# Minibinder mutations against ATP synthase subunit delta

The target is the ATP synthase F1 delta subunit from an unclassified Candidatus Peregrinibacteria organism.

Target sequence: MKTTPRNYAKALAALLKTQPVTAELVQNFVKILRKAHQEKMLNRIVNIAEQILIEENNEIKVDVISASEMTEKNIADLGKMIESATNLKPLISYKVDKGLKGGVKLRVKDYMIDASVAGKIEMMKRAFTE

Starting binder: NDDDDDDDDDDYYYVSKKKVDKIVDELEEAARSSYKRVKNKKARKIADELFEEALDIAKEMRKLAGQLTKFEFVRYALQLALVVDILEDLAKL

This is the structural model for those sequences.
């Protein structure tokens, strides 16, 4: 009861950084949460652990939504542009939405991006959406 | 090397189907083992519902195997493990 979901998320992030995911790892972590009465916070703990590792690895999650199919090369080139603009390693999720009138839409899912990096991403969105 | 399982250690986007299936099999068997040991009459009705939930989670994980990121996989695996741990406690009654 003294420990917040964030502290359990730090512990989970540390485990996942140093060990492979196994049935034993997940069973042991659950036993710890149940003893602490934190099992109903499980989804929140996992989400925070993911964010911790993304920040530690200097990554940025980017959803790319395109009107039509993009080539693997175009997606890779976009990743390189994002990395150059943000100095963060992009984790790109790509999908097609034929409802777009054309071009490409970038959605950034990042909880800890600073204002100067956010401005660079906004400039890139305008360049790709023309 | 014939075993491209090294992808699991170096590929942080998606978890291999083989690894998902292995861990799901282990957790489902743990659930089944505990479920079979539940003797308390009142606990048995709760265990029936929990074992069905374990099977539903396992089915969904197998359906999505190869399409799960590491954290999506960890979330499902922890949910299944939670059901297993509760079944283990019910089996002690």
């Amino acid at each position: 009861m003294k420990t917040t979901p964030r502290n359990y998320a730090k512990a989970l992030a540390a485990l996942l950084k140093t060990q492979p995911v196994t049935a034993e790892l997940v069973q042991n972590f659950v036993k710890i949460l149940r003893k602490a009465h934190q099992e109903k916070m499980l989804n929140r703990i996992v989400n925070i652990a993911e964010q911790i590792l993304i920040e530690e690895n200097n990554e940025i999650k980017v959803d790319v939504i395109s009107a039509s199919e993009m080539t693997e090369k175009n997606i890779a080139d976009l990743g390189k542009m994002i990395e150059s603009a943000t100095n963060l390693k992009p984790l790109i999720s790509y999908k097609v939405d034929k409802g777009l009138k054309g071009g490409v839409k970038l959605r950034v899912k990042d909880y800890m991006i600073d204002a100067s990096v956010a401005g660079k991403i906004e400039m890139m969105k305008r360049a790709f959406t023309e | 090397n014939d075993d491209d399982d090294d992808d699991d250690d170096d590929d942080y986007y998606y978890v291999s189907k083989k690894k998902v299936d292995k861990i799901v099999d282990e957790l489902e068997e743990a659930a089944r083992s505990s479920y079979k040991r539940v003797k308390n009459k009142k606990a048995r009705k709760i265990a029936d519902e929990l074992f069905e939930e374990a099977l539903d989670i396992a089915k969904e994980m197998r359906k999505l195997a190869g399409q799960l990121t590491k954290f999506e996989f960890v979330r499902y695996a922890l949910q299944l493990a939670l059901v297993v741990d509760i079944l283990e406690d019910l089996a002690k009654l």

All structures and effects here are computed rather than measured, with each effect judged by comparing predicted interfaces.

## The polar contacts of the fourth helix

The first mutant, Q79E, is predicted to be harmless. Gln79, on the binder's fourth helix, makes a hydrogen bond to the target's Asn43, whereas glutamate only grazes Asn43 and Leu42. That bond seems to contribute little. The starting design remains the running best, and a mutation is carried forward only when its mutant improves on the running best.

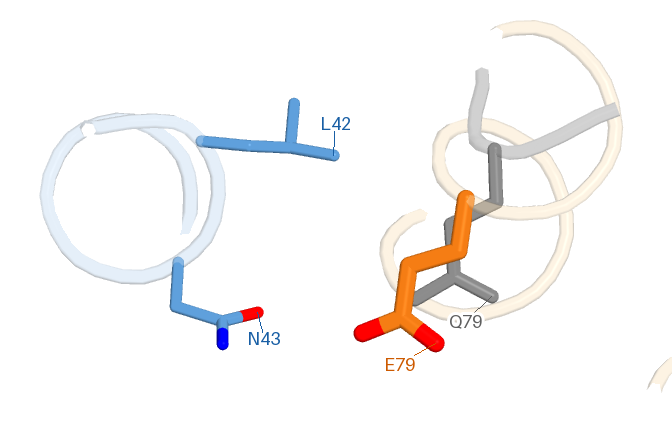
Q79E beside the target's Leu42 and Asn43, with the old side chain in gray, the new one in orange and target residues in blue. Here and below, any dashes link polar atoms that lie close in one sampled model; the text follows the consensus of the predictions, so the two can differ.

D85K+D89T is predicted to be very harmful. Further along the same helix, Asp85 forms salt bridges with the target's Lys31 and Arg34, and Asp89 also pairs with Arg34. Lys85 still lies against the target's Val30 and Arg34, and Thr89 manages a hydrogen bond to the arginine, but those salt bridges vanish, as does the one from binder Glu88 to target Lys31. Removing acids and adding a positive charge beside a basic patch is the likely problem, though the two mutations cannot be judged separately.

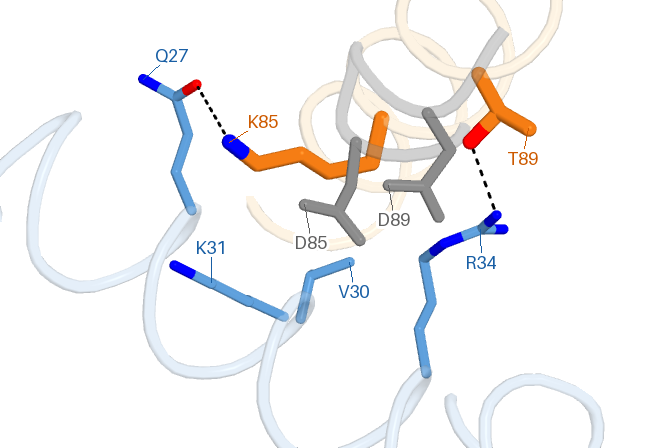
D85K+D89T with the target's Gln27, Val30, Lys31 and Arg34.

## The binder's early loop and second helix

With Y13N, the prediction is essentially unchanged. Tyr13 sits in the loop before the binder's second helix and only brushes Ile92, on a target strand. Asparagine rests against the target's Leu91 instead, while binder Tyr12 lets go of that leucine, so the loop seems merely to trade minor contacts.

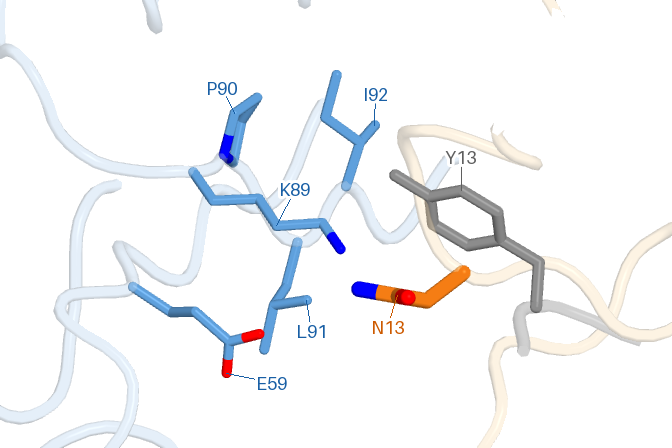
Y13N near the target's Lys89, Pro90, Leu91 and Ile92.

Y13E, at the same position, also comes out harmless. Glutamate finds no lasting partner on the target, and binder Tyr12 again leaves target Leu91. In this pose, position 13 is apparently too loosely engaged for its ring or its charge to matter.

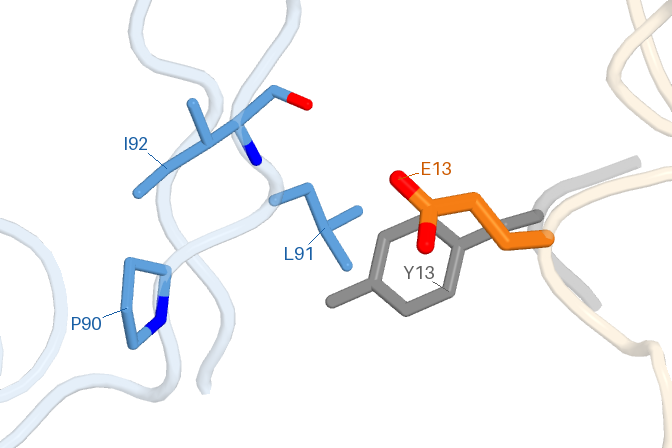
Y13E with the target's Pro90, Leu91 and Ile92.

E26V has no appreciable predicted effect. Glu26, on the binder's second helix, leans on the target's Ala23, and valine does the same. An alanine offers a carboxylate nothing to pair with, which may be why the charge is dispensable. Binder Leu27 also gives up its contact with target Val26 at no evident cost.

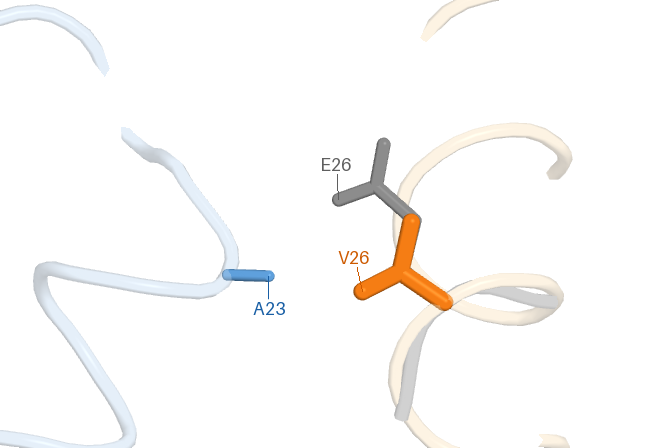
E26V next to the target's Ala23.

## Facing the target's helices

The double mutant L78M+E88V is predicted to be harmless. Leu78, in the middle of the binder's fourth helix, nestles among the target's Val26, Phe29, Val30 and Leu42. Methionine, similarly hydrophobic but longer, keeps these partners and reaches the target's Leu12 too. Val88 makes no persistent contact, and the target's Lys31 loses its salt bridges to both Glu88 and Asp85 of the binder. Unless the methionine is compensating, pairing with Lys31 is optional while the acids remain on Arg34.

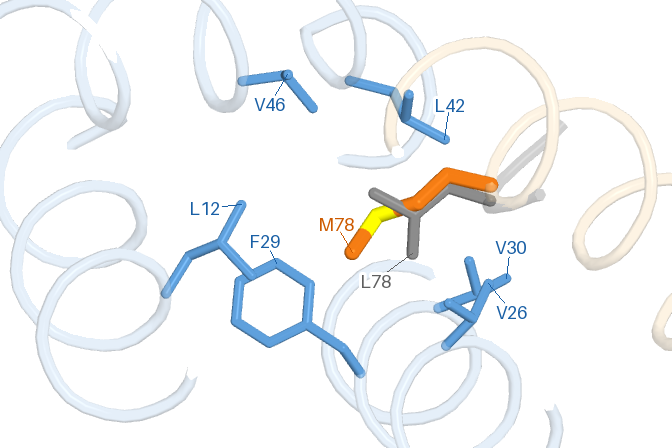
L78M among the target's Leu12, Val26, Phe29, Val30, Leu42 and Val46.

I86M leaves the prediction about where it was. Isoleucine and methionine both just skim the target's Arg34 from the binder's fourth helix. Neither can pair with its charge, and the position looks peripheral.

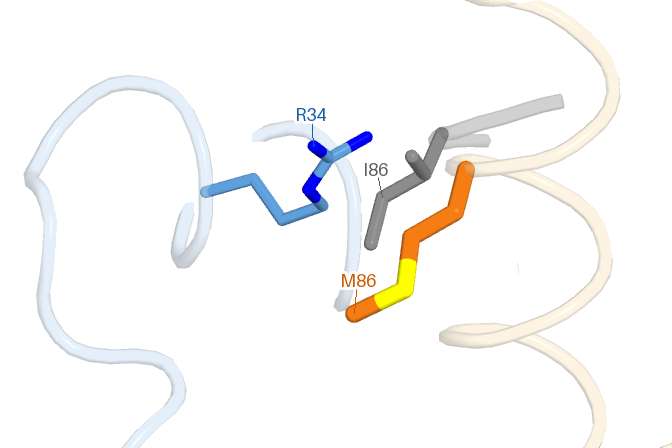
I86M beside the target's Arg34.

For I23M+F73Y, the computed effect is again neutral. Ile23, on the binder's second helix, covers the target's Val21, Thr22 and Ala23, and methionine extends this to Val26. On the fourth helix, tyrosine meets target Val21 just as Phe73 does, with no new hydrogen bond from its hydroxyl. Both mutations preserve the nonpolar contact, which seems to be enough here.

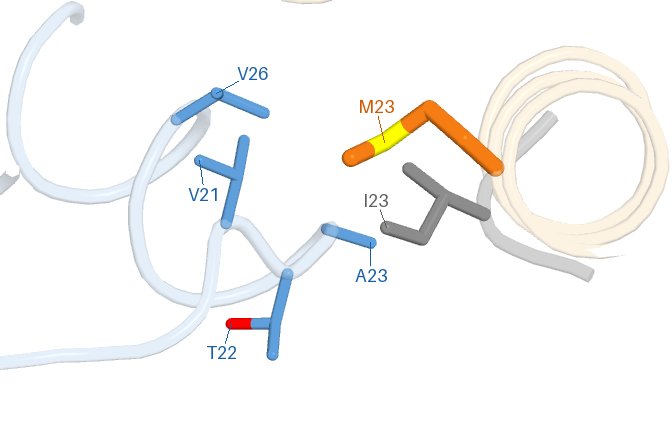
I23M with the target's Val21, Thr22, Ala23 and Val26.

## The target's strands and the fourth helix

F71Y is predicted to be helpful. Phe71, near the start of the binder's fourth helix, lies against the target's Leu16, Ala49, Glu50 and Leu53. Tyrosine keeps Glu50 and Leu53, exchanges the others for Ile54 and Leu91, and makes a hydrogen bond to Glu59 on a target strand.

The neighbors adjust as well. Binder Lys70 trades its hydrogen bond to the backbone of target Leu16 for a salt bridge with Glu59, binder Arg75 pairs with target Glu50, and binder Tyr14 bonds to the backbone of target Ile92. A ring with a polar tip plausibly suits this border between hydrophobic and acidic residues, drawing the binder toward the strands. F71Y becomes the running best.

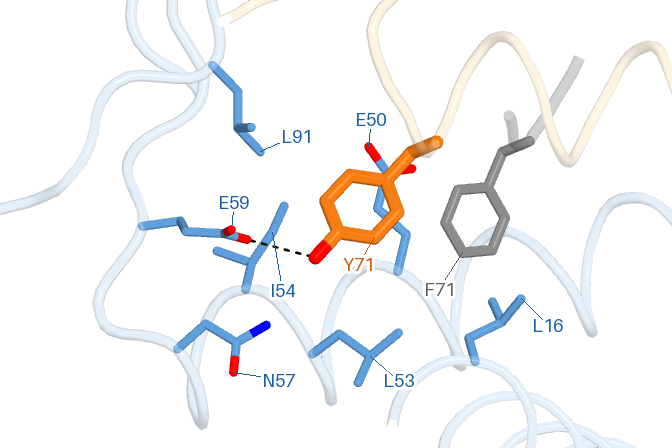
F71Y among the target's Leu16, Glu50, Leu53, Ile54, Glu59 and Leu91.

On that background, Y13F+E26K makes no real predicted difference. The binder's Tyr13 now rests on target Ile92, and phenylalanine spreads further, over the target's Ile75, Gly79 and Pro90. The contacts do not explain why this broader footprint earns nothing. Binder Lys26 touches target Ala23 as glutamate does, so that position appears to accept either charge.

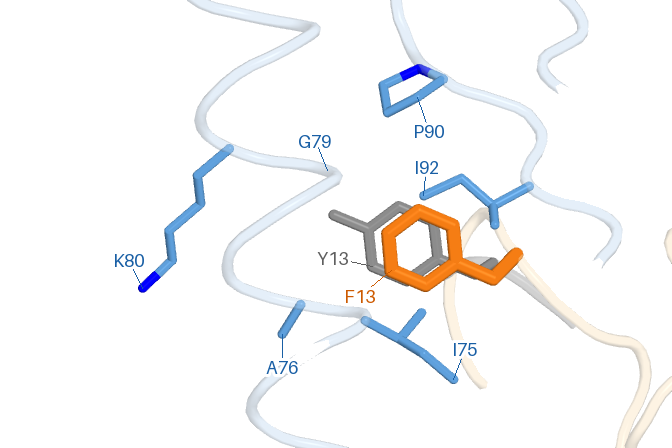
Y13F with the target's Ile75, Gly79, Pro90 and Ile92.

A81L+D85L proves very harmful in the prediction. In the running best, binder Ala81 fits against the target's Val26 and Gln27, while Asp85, a helical turn away, holds the target's Lys31 and Arg34. The mutant cannot be placed reliably on the target, so there are no new contacts to read. Leucine may be too large at 81, and at 85 it cannot form salt bridges; either or both could be responsible.

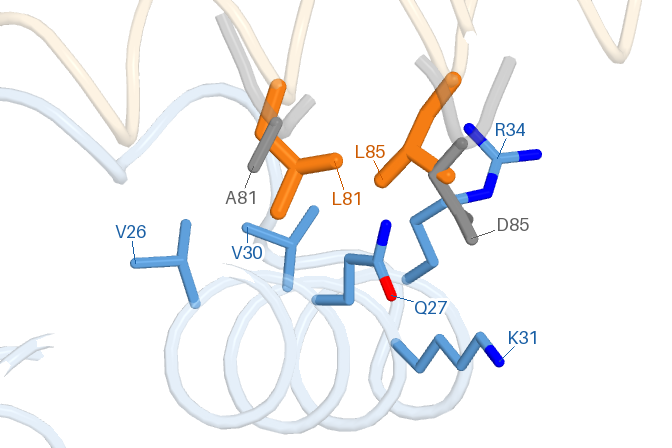
A81L+D85L with the target's Val26, Gln27, Val30, Lys31 and Arg34.

Y14F+T69N is predicted to be helpful. Both positions lie in binder loops facing the target strand that runs from Pro90 to Tyr94. Tyr14 makes a hydrogen bond to the backbone of target Ile92, whereas phenylalanine settles against the target's Ile75, Ile92 and Tyr94. Just ahead of the fourth helix, Thr69 touches target Ser93, whereas asparagine lies against Leu91 and takes over bonding to the Ile92 backbone.

This looks like a sensible division of labor, with a nonpolar ring on the hydrophobic patch and a small amide on the backbone, although neither mutation is tested alone. Binder Tyr13 and Gln67 also pick up the target's Pro90 and Tyr94, respectively. The pair joins F71Y in the running best.

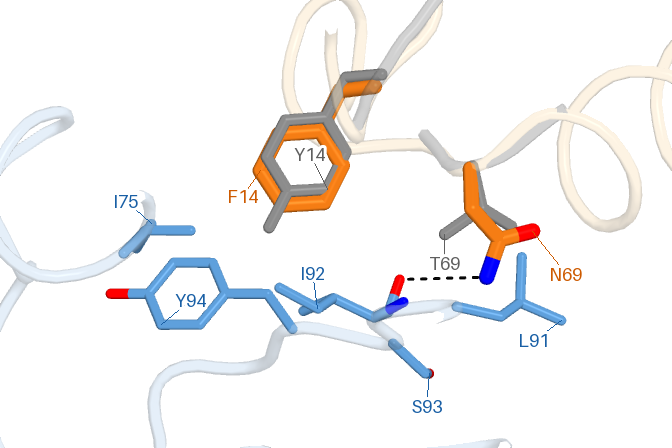
Y14F+T69N along the target's Leu91, Ile92, Ser93 and Tyr94, with Ile75 nearby.

Adding D10A+Q67F is predicted to be harmless. Asp10, in the binder's first helix, has no regular partner, while alanine touches the target's Glu72. In the loop before the fourth helix, Phe67 keeps glutamine's contact with target Tyr94 and adds Ile75. An aromatic ring is reasonable chemistry for that surface, but it brings no evident gain, and the running best stands.

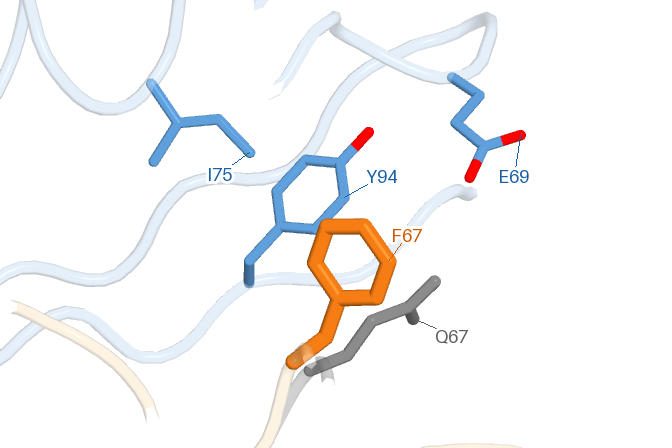
Q67F near the target's Glu69, Ile75 and Tyr94.

The single mutation N69F has a large harmful effect in the prediction. The binder's Asn69 loses its hold on the Leu91 side chain and Ile92 backbone of the target, and the replacement ring only skims the target's Glu50, Lys61 and Leu91. Binder Tyr13 also comes away from the target's Gly79, Pro90 and Ile92. Since threonine serves earlier without the backbone bond, the size of the penalty probably reflects phenylalanine's bulk as well as the missing bond.

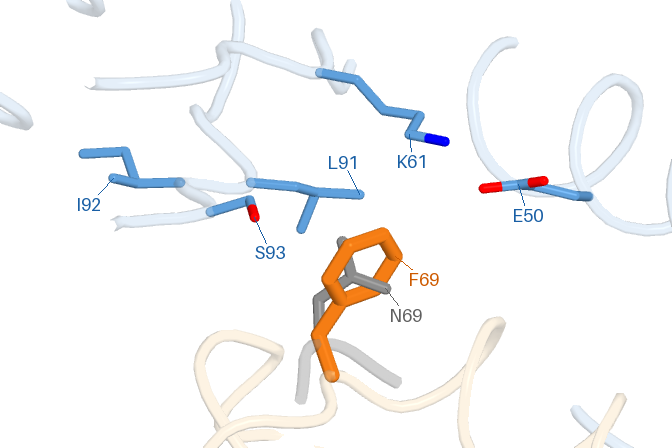
N69F with the target's Glu50, Lys61, Leu91, Ile92 and Ser93.

D10A by itself is computed to be neutral. This time neither aspartate nor alanine stays in contact with the target. The earlier touch on target Glu72 therefore looks incidental, and binder position 10 seems to lie outside the working interface.

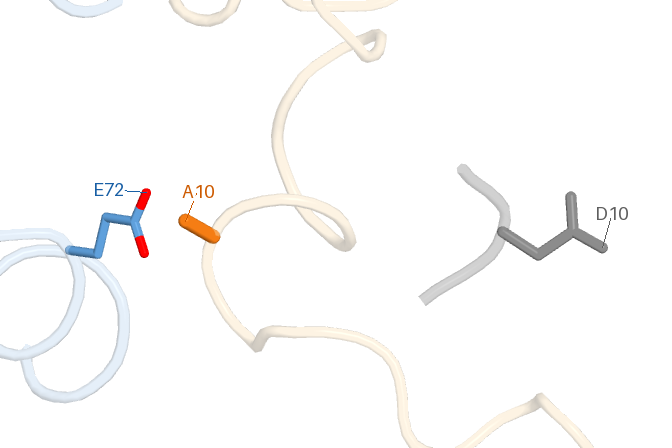
D10A and the target's Glu72, with the old binder laid onto the new pose.

## The hydrophobic face of the fourth helix

Q67F+V74L comes out harmless in the prediction. Binder Phe67 again reaches the target's Ile75 and Tyr94. Val74, on the fourth helix, touches the target's Leu16 and Val21, while leucine keeps only Val21 despite being larger. Either aliphatic side chain seems acceptable, and the extra bulk buys no extra contact.

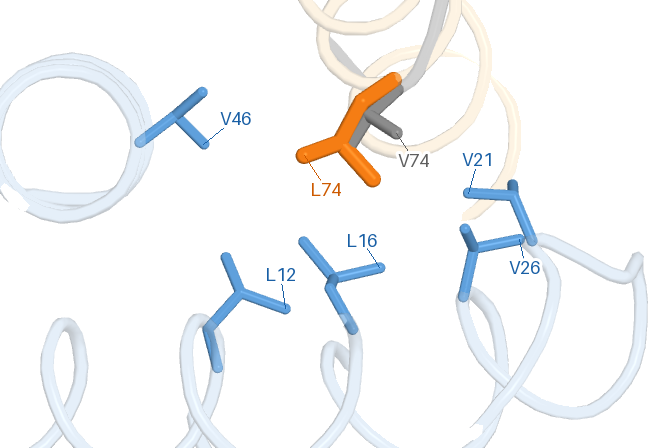
V74L among the target's Leu12, Leu16, Val21, Val26 and Val46.

The prediction for A77E+E88D is harmful. Binder Ala77 sits against the target's Val26, whereas glutamate makes only glancing contact with Val21 and Val26. Asp88, shorter than the glutamate it replaces, loses the salt bridge to target Lys31. Although binder Tyr13 gains contacts, Phe14 and Asn69 both release the target's Ile92. The Lys31 bridge is lost without penalty in L78M+E88V, so suspicion falls on placing a charge among valines at 77, but this mutant does not isolate it.

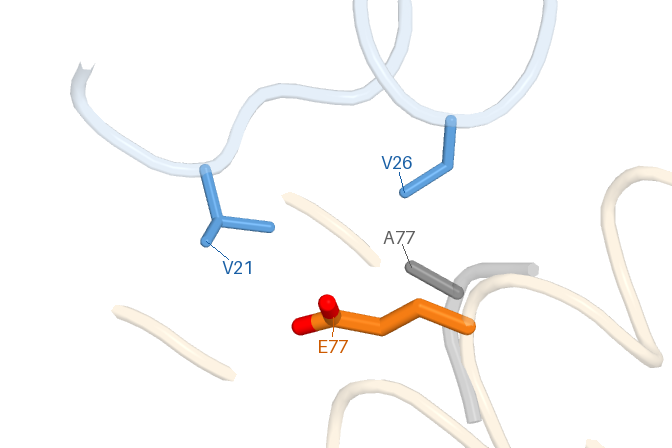
A77E beside the target's Val21 and Val26.

L78A+L82F is likewise predicted to be harmful. Binder Leu78 spans the target's Val26, Phe29 and Leu42, and alanine retains only Leu42. Phe82 meets the same target residues as Leu82, namely Val30, Arg34 and Glu39. Further off, binder Lys70 and Tyr71 both lose their bonds to target Glu59. An underfilled hydrophobic pocket that lets the helix shift is a plausible reading, though the larger ring at 82 may contribute.

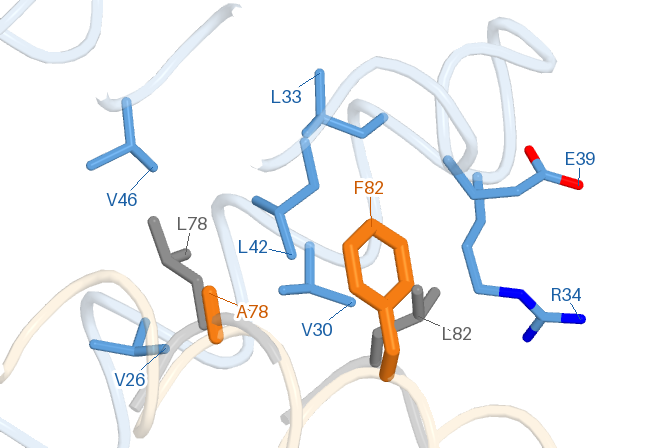
L78A+L82F with the target's Val26, Val30, Arg34, Glu39 and Leu42.

## What this target wants

The best design overall carries Y14F+T69N+F71Y. It has a confidently modelled interface and is predicted to be far better than the start.

Final binder: NDDDDDDDDDDYYFVSKKKVDKIVDELEEAARSSYKRVKNKKARKIADELFEEALDIAKEMRKLAGQLNKYEFVRYALQLALVVDILEDLAKL

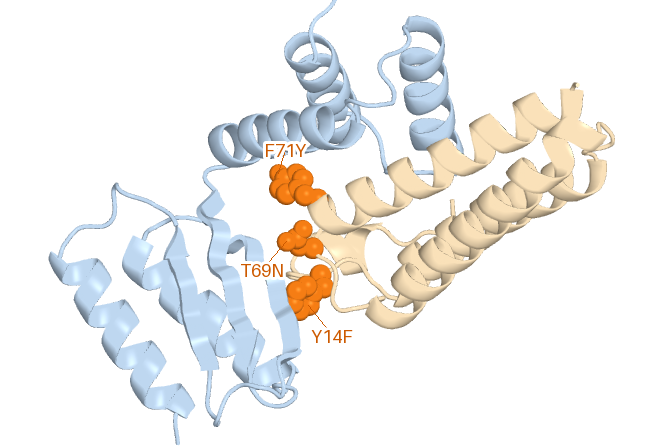
The whole final complex, with the target in pale blue, the binder in pale orange and the side chains that differ from the start as orange spheres.

The predictions favor a binder helix that lays a hydrophobic face on the target's Val21, Val26, Phe29 and Leu42. On the binder, that means a substantial nonpolar side chain at 78, either leucine or methionine, with valine or leucine at 74. The alanines at 77 and 81 look best kept, although each is changed only alongside another mutation.

Toward one end of that helix, the predictions favor the acids at binder positions 85 and 89, facing the target's Arg34. At the other, they favor Tyr71 bonded to the target's Glu59, with binder Lys70 and Arg75 paired to the target's Glu59 and Glu50. Along the target strand, the preferred combination is binder Phe14 on the Ile75, Ile92 and Tyr94 patch and binder Asn69 on the Ile92 backbone.

Binder positions 10, 13, 23, 26, 67, 73, 79 and 86 tolerate the substitutions tried without gaining from them. The clearest thing to avoid is a bulky ring at 69, and the predictions also argue against removing the acid at 85, introducing a charge at 77 or hollowing out 78.